Biochemist: The target is a winged helix-turn-helix domain-containing protein from Balneolaceae: MNSSKKKIQIKQVLDELKQEPATSMMLSIRTGILRCNCTRYLNKLEGQGRVTVTKEDKCAVTGYTAKYYSAKPEHFPPETQSNLFGPQRCQV

The starting antibody Fv, with its heavy (HC) and light (LC) chains each numbered sequentially, is: VH: QVQLQESGPGLVAPSQSLSITCTVSGFSLTSYKVNWVRQPPGKGLEWLGMIFRNGDLNYNSALKSRLSISKDNSKSQVFLKMNSLHTDDTARYYCARERLAYLNYWGQGTTVTVSS VL: DIVLTQSPASLSASVGETVTITCRASGNIGIWLAWYQQKQGKSPQLLVYYVKNLADGVPSRFSGSGSGTQYSLKINSLQPDDFGSYYCQHQSDDAVTFGGGTKLEIK

In silico complex, binder last:
């Protein structure tokens, strides 16, 4: 697969996940991208921090338990309550 | 407390290379993306590129052939290198931490002047 | 790539006035728009994210709005501290784009 086609497909996957959460199979059905490529793109996007796993639940397509991914900001962990206060430091 | 600080050469001759280091504190480079942005004197902001938390890279397509971004997670440093400098590359260079498509923390910037 | 066109490029207004700065996108960008304030000689600072959410510490006299391709930043009751430059910003999947900026001069 050439890099232009891969770039287009990663964008399609990311755009779908900006609309609603989906499993790799749901993405494959919606986009027409091979499921194995959707899985690779999801791994890349998650490693980059552009998508997050929201739940593990029964896939609407296969009926088997699968990870649901999302790119919606409200589905990501809060930037932080721990960052708000930082690590506690003992003063001597 | 999140901080970013750029350190660069100040004055560089044309055709040479620019290297800038962004030193970060208060967060881990394995958890956040960092962007590079420059601003020529009296002009607007120009995005140069970014490094994702996993080390993947995106570059401004117009500058991609001259840019290299890397990082050292253990030293909390992000590096920008730009080759084949022109006087047009004179600018204030910033690094900025990203949260989900916006840049919520910026360094103070370092000025680089490209002059013979 | 998305192009962001800000207008006006510059404006002057008096303390206490209300001003609106616009950002026009070359394509639909949805919620993926932020605004930055840059005071003279300083770094940019996040002002608004996701169109309308104020960053921490930003006064409520600032407000963002818009959808699709048309976005605005409104500043009510201008204060002396508000002068400087304002930039809109969008991030696509592979690029970050800034508007050309709006310089706000307070009379």
């Amino acid at each position: 697969m050439n890099s232009s086609k891969k770039k287009i497909q990663i964008k399609q996957v990311l755009d779908e996940l900006k609309q609603e959460p989906a499993t790799s199979m749901m993405l494959s059905i919606r986009t027409g991208i091979l499921r194995c490529n959707c899985t690779r793109y999801l791994n890349k996007l998650e490693g980059q921090g552009r998508v997050t796993v929201t739940k593990e639940d029964k896939c609407a397509v296969t009926g088997y338990t699968a990870k649901y991914y999302s790119a919606k900001p409200e589905h990501f962990p809060p930037e932080t309550q721990s960052n708000l206060f930082g690590p506690q430091r003992c003063q001597v | 407390q999140v901080q970013l600080q750029e350190s660069g050469p100040g004055l560089v001759a044309p055709s040479q290379s620019l290297s800038i280091t962004c030193t970060v504190s208060g967060f881990s480079l394995t958890s956040y993306k960092v962007n590079w942005v420059r601003q020529p004197p009296g002009k607007g902001l120009e995005w140069l590129g970014m490094i994702f938390r996993n080390g993947d890279l995106n570059y401004n397509s117009a500058l991609k052939s001259r840019l290299s971004i890397s990082k050292d997670n253990s030293k909390s440093q992000v590096f920008l290198k730009m080759n084949s400098l022109h006087t047009d590359d004179t600018a204030r260079y910033y690094c900025a931490r990203e949260r989900l498509a916006y840049l919520n923390y910026w360094g103070q910037g370092t000025t680089v002047t490209v002059s013979s | 790539d998305i192009v962001l066109t800000q207008s006006p490029a510059s404006l002057s207004a008096s303390v206490g006035e209300t001003v609106t700065i616009t950002c026009r996108a070359s394509g639909n960008i949805g919620i993926w728009l932020a605004w930055y304030q840059q005071k003279q000689g300083k770094s940019p600072q996040l002002l608004v994210y996701y169109v309308k959410n104020l960053a921490d510490g930003v006064p409520s006299r600032f407000s963002g709005s818009g959808s699709g391709t048309q976005y605005s930043l409104k500043i009510n009751s201008l204060q002396p501290d508000d002068f400087g430059s304002y930039y809109c910003q969008h991030q696509s999947d592979d690029a970050v784009t800034f508007g050309g900026g709006t310089k706000l001069e307070i009379k």

Structural biologist: All structures and outcomes here are computed, not measured by experiment.

Biochemist: The first mutant combines HC Ala101Ser and LC Asp93Ser, both in CDR3 loops. Ala101 has no lasting target contact. Asp93 forms salt bridges with target Lys11 and Lys18, touches Leu14 and lies near Asp15. What is the expected affinity change?

Structural biologist: An increase, so this becomes the parent. LC Ser93 rests against target Lys11 and retains a backbone hydrogen bond to Arg50, while HC Ser101 stays clear. Relieving repulsion from target Asp15 may outweigh the lost salt bridges, but neither replacement is tested alone.

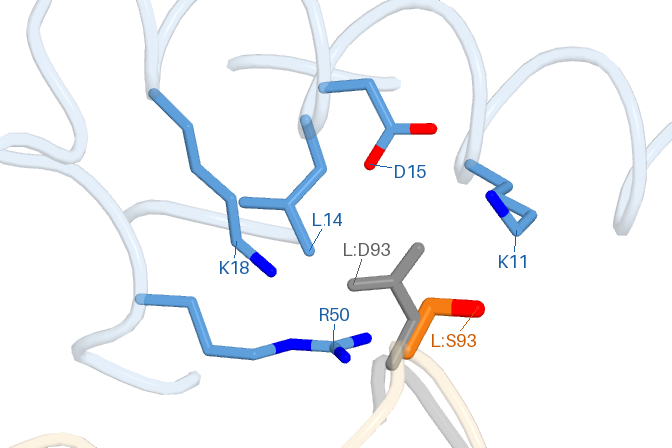
LC Asp93Ser near target Lys11, Asp15, Lys18 and Arg50, with the old side chain gray, the new one orange and target residues blue. In every panel, a dashed line is a polar contact in that particular model; the description keeps to bonds found in a majority of the models.

Biochemist: HC Phe52, in CDR2, lies against target Gln48 and Arg50. Is Phe52Tyr likely to harm binding?

Structural biologist: Yes, it is likely harmful. The ring keeps the same partners, so the contacts offer no explanation. Perhaps the hydroxyl is costly to bury.

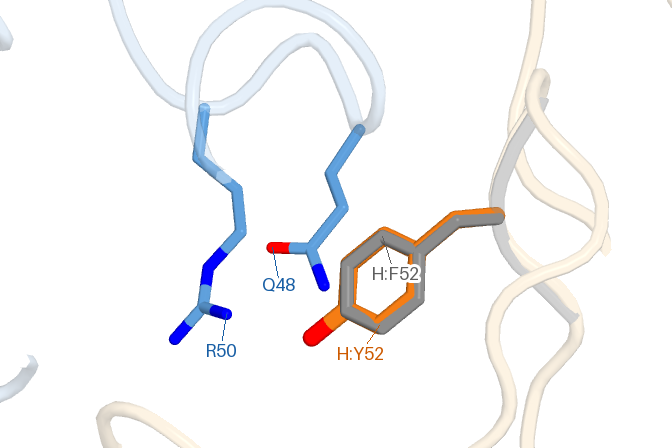
HC Phe52Tyr with target Gln48 and Arg50.

Biochemist: In the same loop, HC Asn54 touches target Gly47 and Gln48 and hydrogen-bonds to the Gly47 backbone. Does Asn54Gln bind more or less avidly than the parent?

Structural biologist: Far less avidly, by prediction, and it has no reliable binding mode. The amide is retained, but an extra methylene may be too much so close to the target backbone.

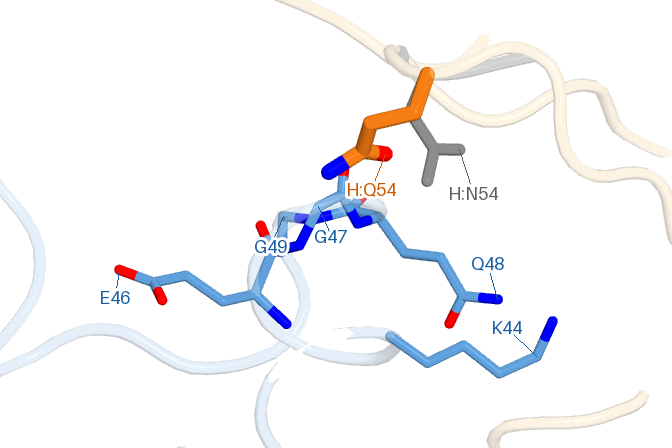
HC Asn54Gln overlaid on the parent's pose, near target Gly47 and Gln48.

Biochemist: HC Lys33, in CDR1, only grazes target Gln48, Gly49 and Arg50. What change is expected for Lys33His?

Structural biologist: A decrease in predicted affinity, although His33 gains a hydrogen bond to the target's Gln48 backbone. The contacts don't account for it, but a rigid ring may fit poorly.

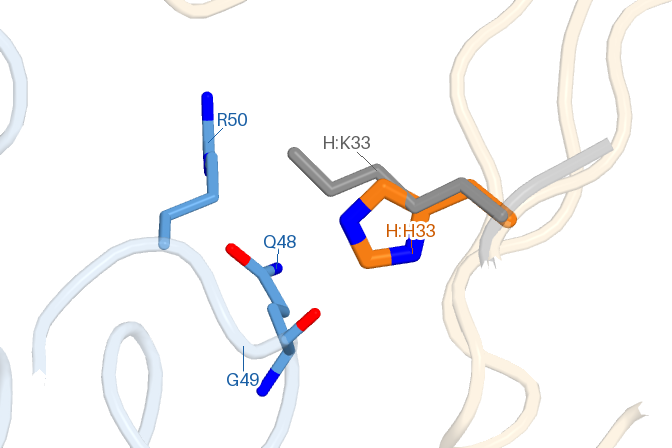
HC Lys33His with target Gln48, Gly49 and Arg50.

Biochemist: HC Phe27, in CDR1, has no persistent contact, while Asn54 bonds to target Gly47. Is Phe27Met with Asn54Ser likely to be harmful?

Structural biologist: Yes, likely harmful. Met27 stays off the target, and Ser54 loses the hydrogen bond and merely brushes target Gly47 and Gln48. Serine may be too short, though Phe27Met could contribute.

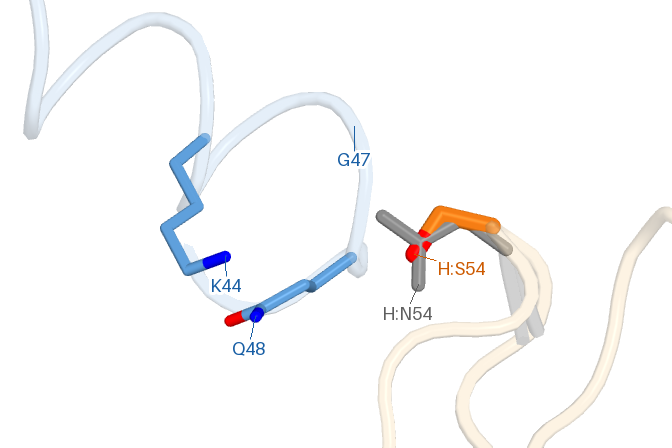
HC Asn54Ser with target Lys44, Gly47 and Gln48.

Biochemist: HC Arg99, in CDR3, hydrogen-bonds to the target's Pro77 backbone and lies along Glu79. How avidly does Arg99Met bind?

Structural biologist: Much less avidly than the parent, in the prediction. Met99 loses that bond and hardly reaches target Glu79, and HC Asn104 loses its hydrogen bond to Glu79 too. The hold on this target loop seems to loosen.

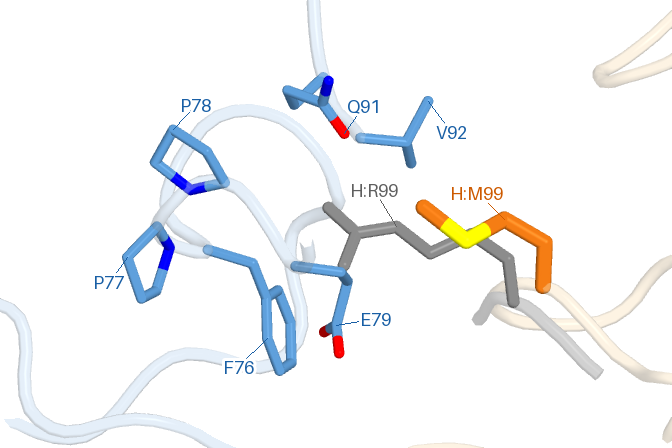
HC Arg99Met with target Phe76, Pro77, Pro78 and Glu79.

Biochemist: HC Tyr32, in CDR1, touches target Glu79, as Arg99 does. What is expected for Tyr32His with Arg99Gln?

Structural biologist: A large drop in predicted affinity. His32 touches and hydrogen-bonds to target Glu79, but Gln99 only skims it, and the bonds from HC positions 99 and 104 disappear. The resemblance to the methionine mutant points toward position 99, without isolating it.

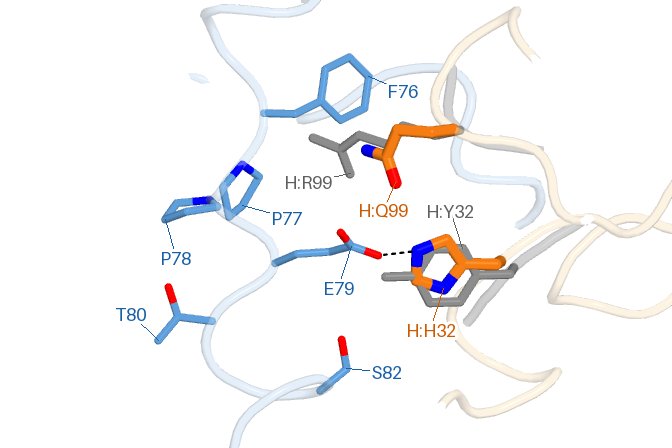
HC Tyr32His and Arg99Gln near target Pro77 and Glu79.

Biochemist: HC Arg53, in CDR2, hydrogen-bonds to the target's Glu46 backbone and covers Gln48 and Gly49. Is Arg53Tyr likely to hurt when paired with Phe52Tyr, next to target Arg50?

Structural biologist: Yes, likely very harmful. Both tyrosines keep the existing packing, and Tyr52 adds a hydrogen bond to target Arg50, but the Glu46 bond is gone. The pair fares worse than Phe52Tyr alone, suggesting that arginine suits the backbone carbonyls at the end of this target helix.

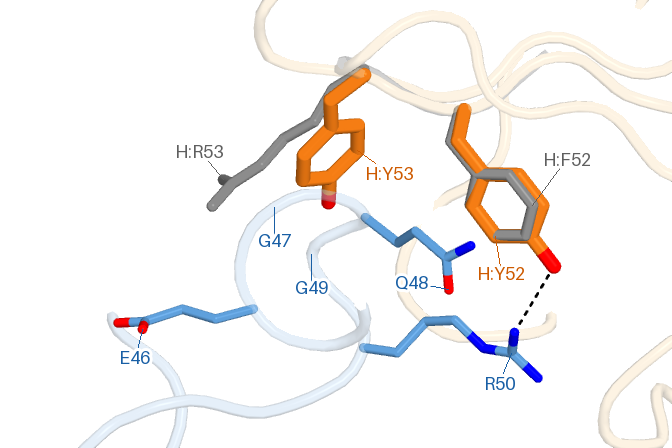
HC Phe52Tyr and Arg53Tyr with target Glu46, Gln48, Gly49 and Arg50.

Biochemist: HC Leu100, in CDR3, nestles against target Pro73 and Phe76. Is Leu100Phe a more or less avid binder?

Structural biologist: It is predicted to be far less avid. Phe100 touches target Phe76 but no longer Pro73. Both side chains are hydrophobic, so the ring's size or shape is the likelier problem.

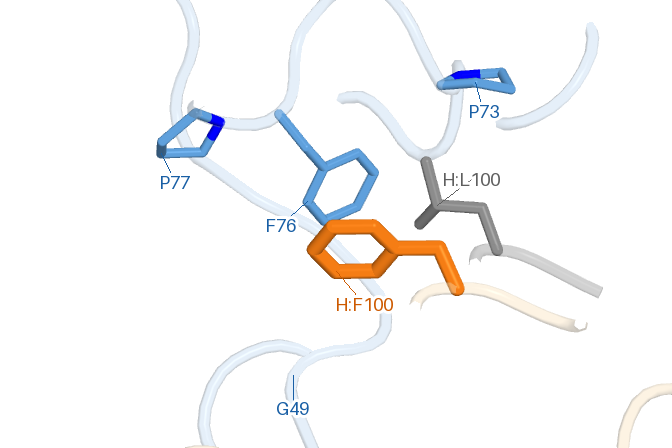
HC Leu100Phe with target Pro73, Phe76 and Pro77.

Biochemist: In the CDR2 loops, HC Asp56 forms a salt bridge with target Lys44 and a hydrogen bond with Gln48, and LC Tyr50 touches target Pro73. What is expected for HC Asp56Gly with LC Tyr50Phe?

Structural biologist: A large decrease in computed affinity, with no dependable placement on the target. Glycine removes the whole carboxylate and phenylalanine only a hydroxyl, so I suspect Asp56Gly, but the effects aren't separated.

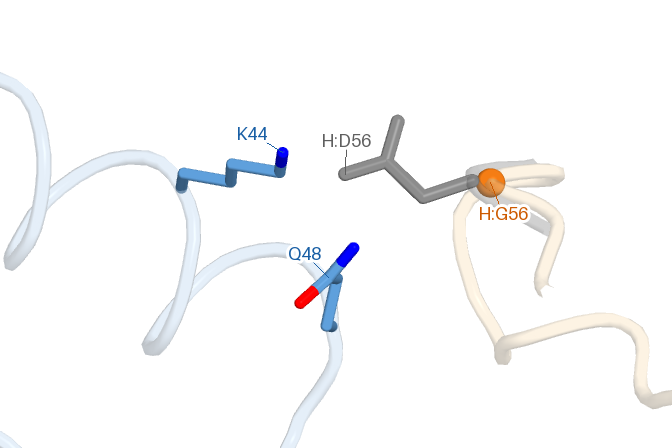
HC Asp56Gly with target Lys44 and Gln48.

Biochemist: Back at HC Asn54, against target Gly47 and Gln48, is Asn54Trp likely to be harmful?

Structural biologist: Yes, likely severely so, and the modelled pose is unreliable. Together with the glutamine and serine mutants, this suggests a tight spot that asparagine fills well.

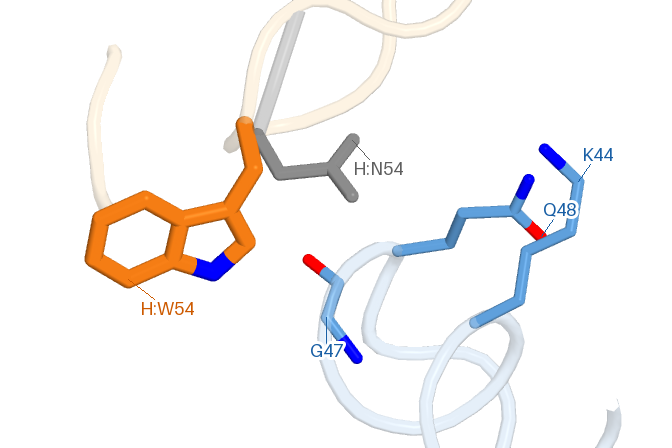
HC Asn54Trp overlaid on the parent's pose, near target Lys44, Gly47 and Gln48.

Biochemist: HC Tyr32Ser removes the ring lying against target Glu79. How does its binding compare with the parent's?

Structural biologist: It is predicted to bind about equally well, and the parent stays. Ser32 has no stable contact, but HC Phe27 and Ser28 now meet target Leu84, Ser28 through a backbone hydrogen bond, and Ser28 also touches Phe85. Those gains may offset the loss.

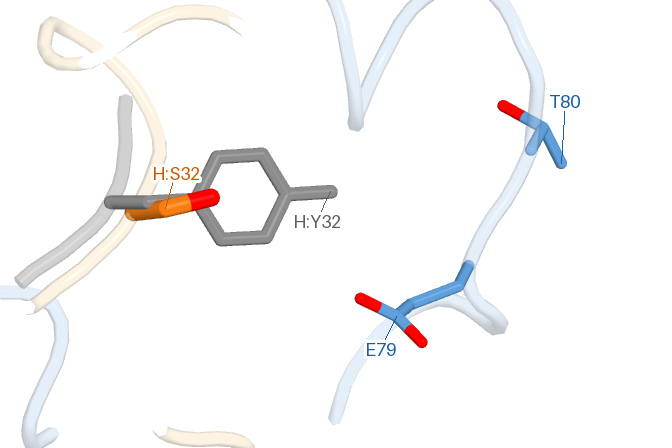
HC Tyr32Ser with target Glu79 and Thr80.

Biochemist: LC Gln91, in CDR3, makes only glancing contact with target Lys18. What affinity change is expected for Gln91Glu?

Structural biologist: An increase, making this the new parent. Glu91 is just as marginal a contact, so no new bond explains it. Longer-range attraction to the target's lysine-rich helix is plausible.

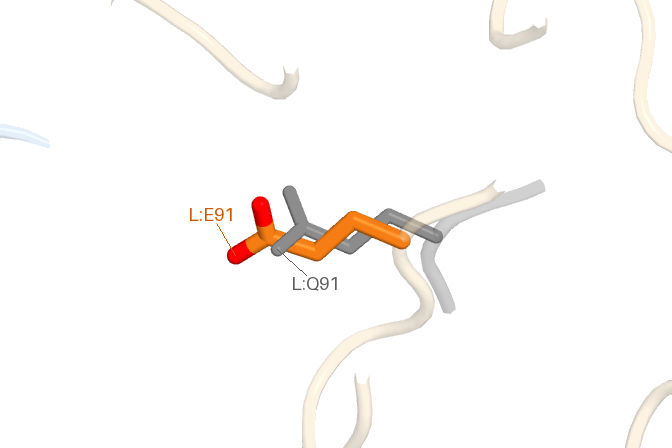
LC Gln91Glu, with no target residue close enough to be drawn.

Biochemist: HC Lys33 now just brushes target Arg50, and LC Ser92, in CDR3, has no consistent contact. Is HC Lys33Asn with LC Ser92Gly likely to be harmful?

Structural biologist: No, likely beneficial, and both are carried forward. HC Asn33 grazes target Gln48, LC Gly92 grazes target Arg50, and HC Leu100 loses touch with target Pro73. Removing a positive charge near Arg50 without adding a ring may help, as may glycine's flexibility, but neither replacement can be credited alone.

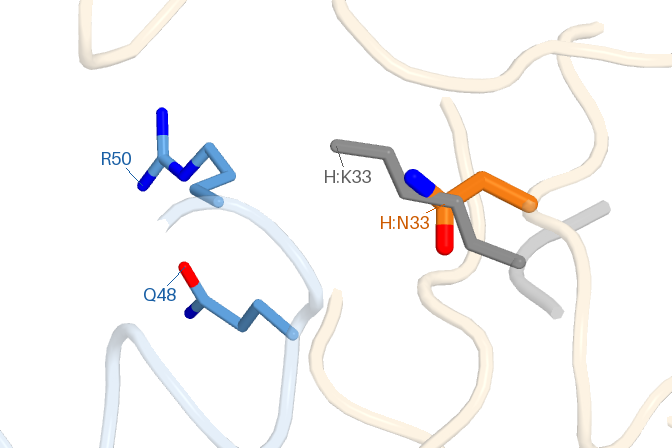
HC Lys33Asn with target Gln48 and Arg50.

Biochemist: HC Arg99 still bonds to the target's Pro77 backbone and lies along Glu79. Does Arg99Tyr bind more or less avidly than this parent?

Structural biologist: About equally, by prediction, so it isn't adopted. Tyr99 loses the bond but stays against target Glu79, unlike methionine and glutamine. HC Asn33 gains a hydrogen bond to the target's Gln48 backbone, and HC Leu100 regains target Pro73. Covering Glu79 may matter more than charge, though the parent differs from that of the earlier mutants.

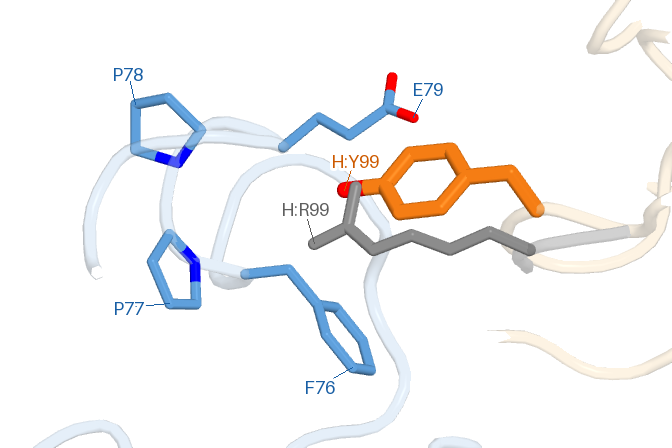
HC Arg99Tyr with target Phe76, Pro77, Pro78 and Glu79.

Biochemist: Which design is best overall?

Structural biologist: The one carrying HC Lys33Asn and Ala101Ser with LC Gln91Glu, Ser92Gly and Asp93Ser. It has a confidently modelled interface and is predicted to bind far better than the starting antibody: VH: QVQLQESGPGLVAPSQSLSITCTVSGFSLTSYNVNWVRQPPGKGLEWLGMIFRNGDLNYNSALKSRLSISKDNSKSQVFLKMNSLHTDDTARYYCARERLSYLNYWGQGTTVTVSS VL: DIVLTQSPASLSASVGETVTITCRASGNIGIWLAWYQQKQGKSPQLLVYYVKNLADGVPSRFSGSGSGTQYSLKINSLQPDDFGSYYCQHEGSDAVTFGGGTKLEIK

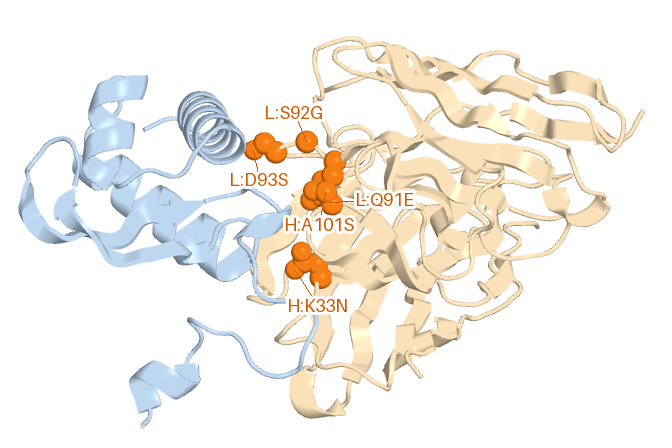
The final complex, with the target pale blue, the binder pale orange and side chains that differ from the start as orange spheres.

Biochemist: What does this target want from a binder?

Structural biologist: Around target Lys44 to Arg50, the predictions favor keeping HC CDR2 intact: Phe52 as a plain aromatic ring, Arg53 as a donor to backbone carbonyls, Asn54 as a compact amide and probably Asp56 as the acid facing Lys44. Target Glu79 is held by a salt bridge from HC Arg97, which goes untested, and by substantial contact from arginine or tyrosine at HC 99. HC Tyr32 appears more dispensable. Target Phe76 suits leucine at HC 100, while LC Ile31, Trp32 and Tyr50 offer nonpolar surface to target Pro73.

The predicted gains come largely from the margins, with an acid at LC 91 and, in paired replacements, small uncharged residues at HC 33, LC 92 and LC 93. The predictions argue against enlarging HC 54, putting tyrosine at HC 52, histidine at HC 33 or phenylalanine at HC 100, and using methionine or probably glutamine at HC 99. An added hydrogen bond is not enough here to promise better predicted binding.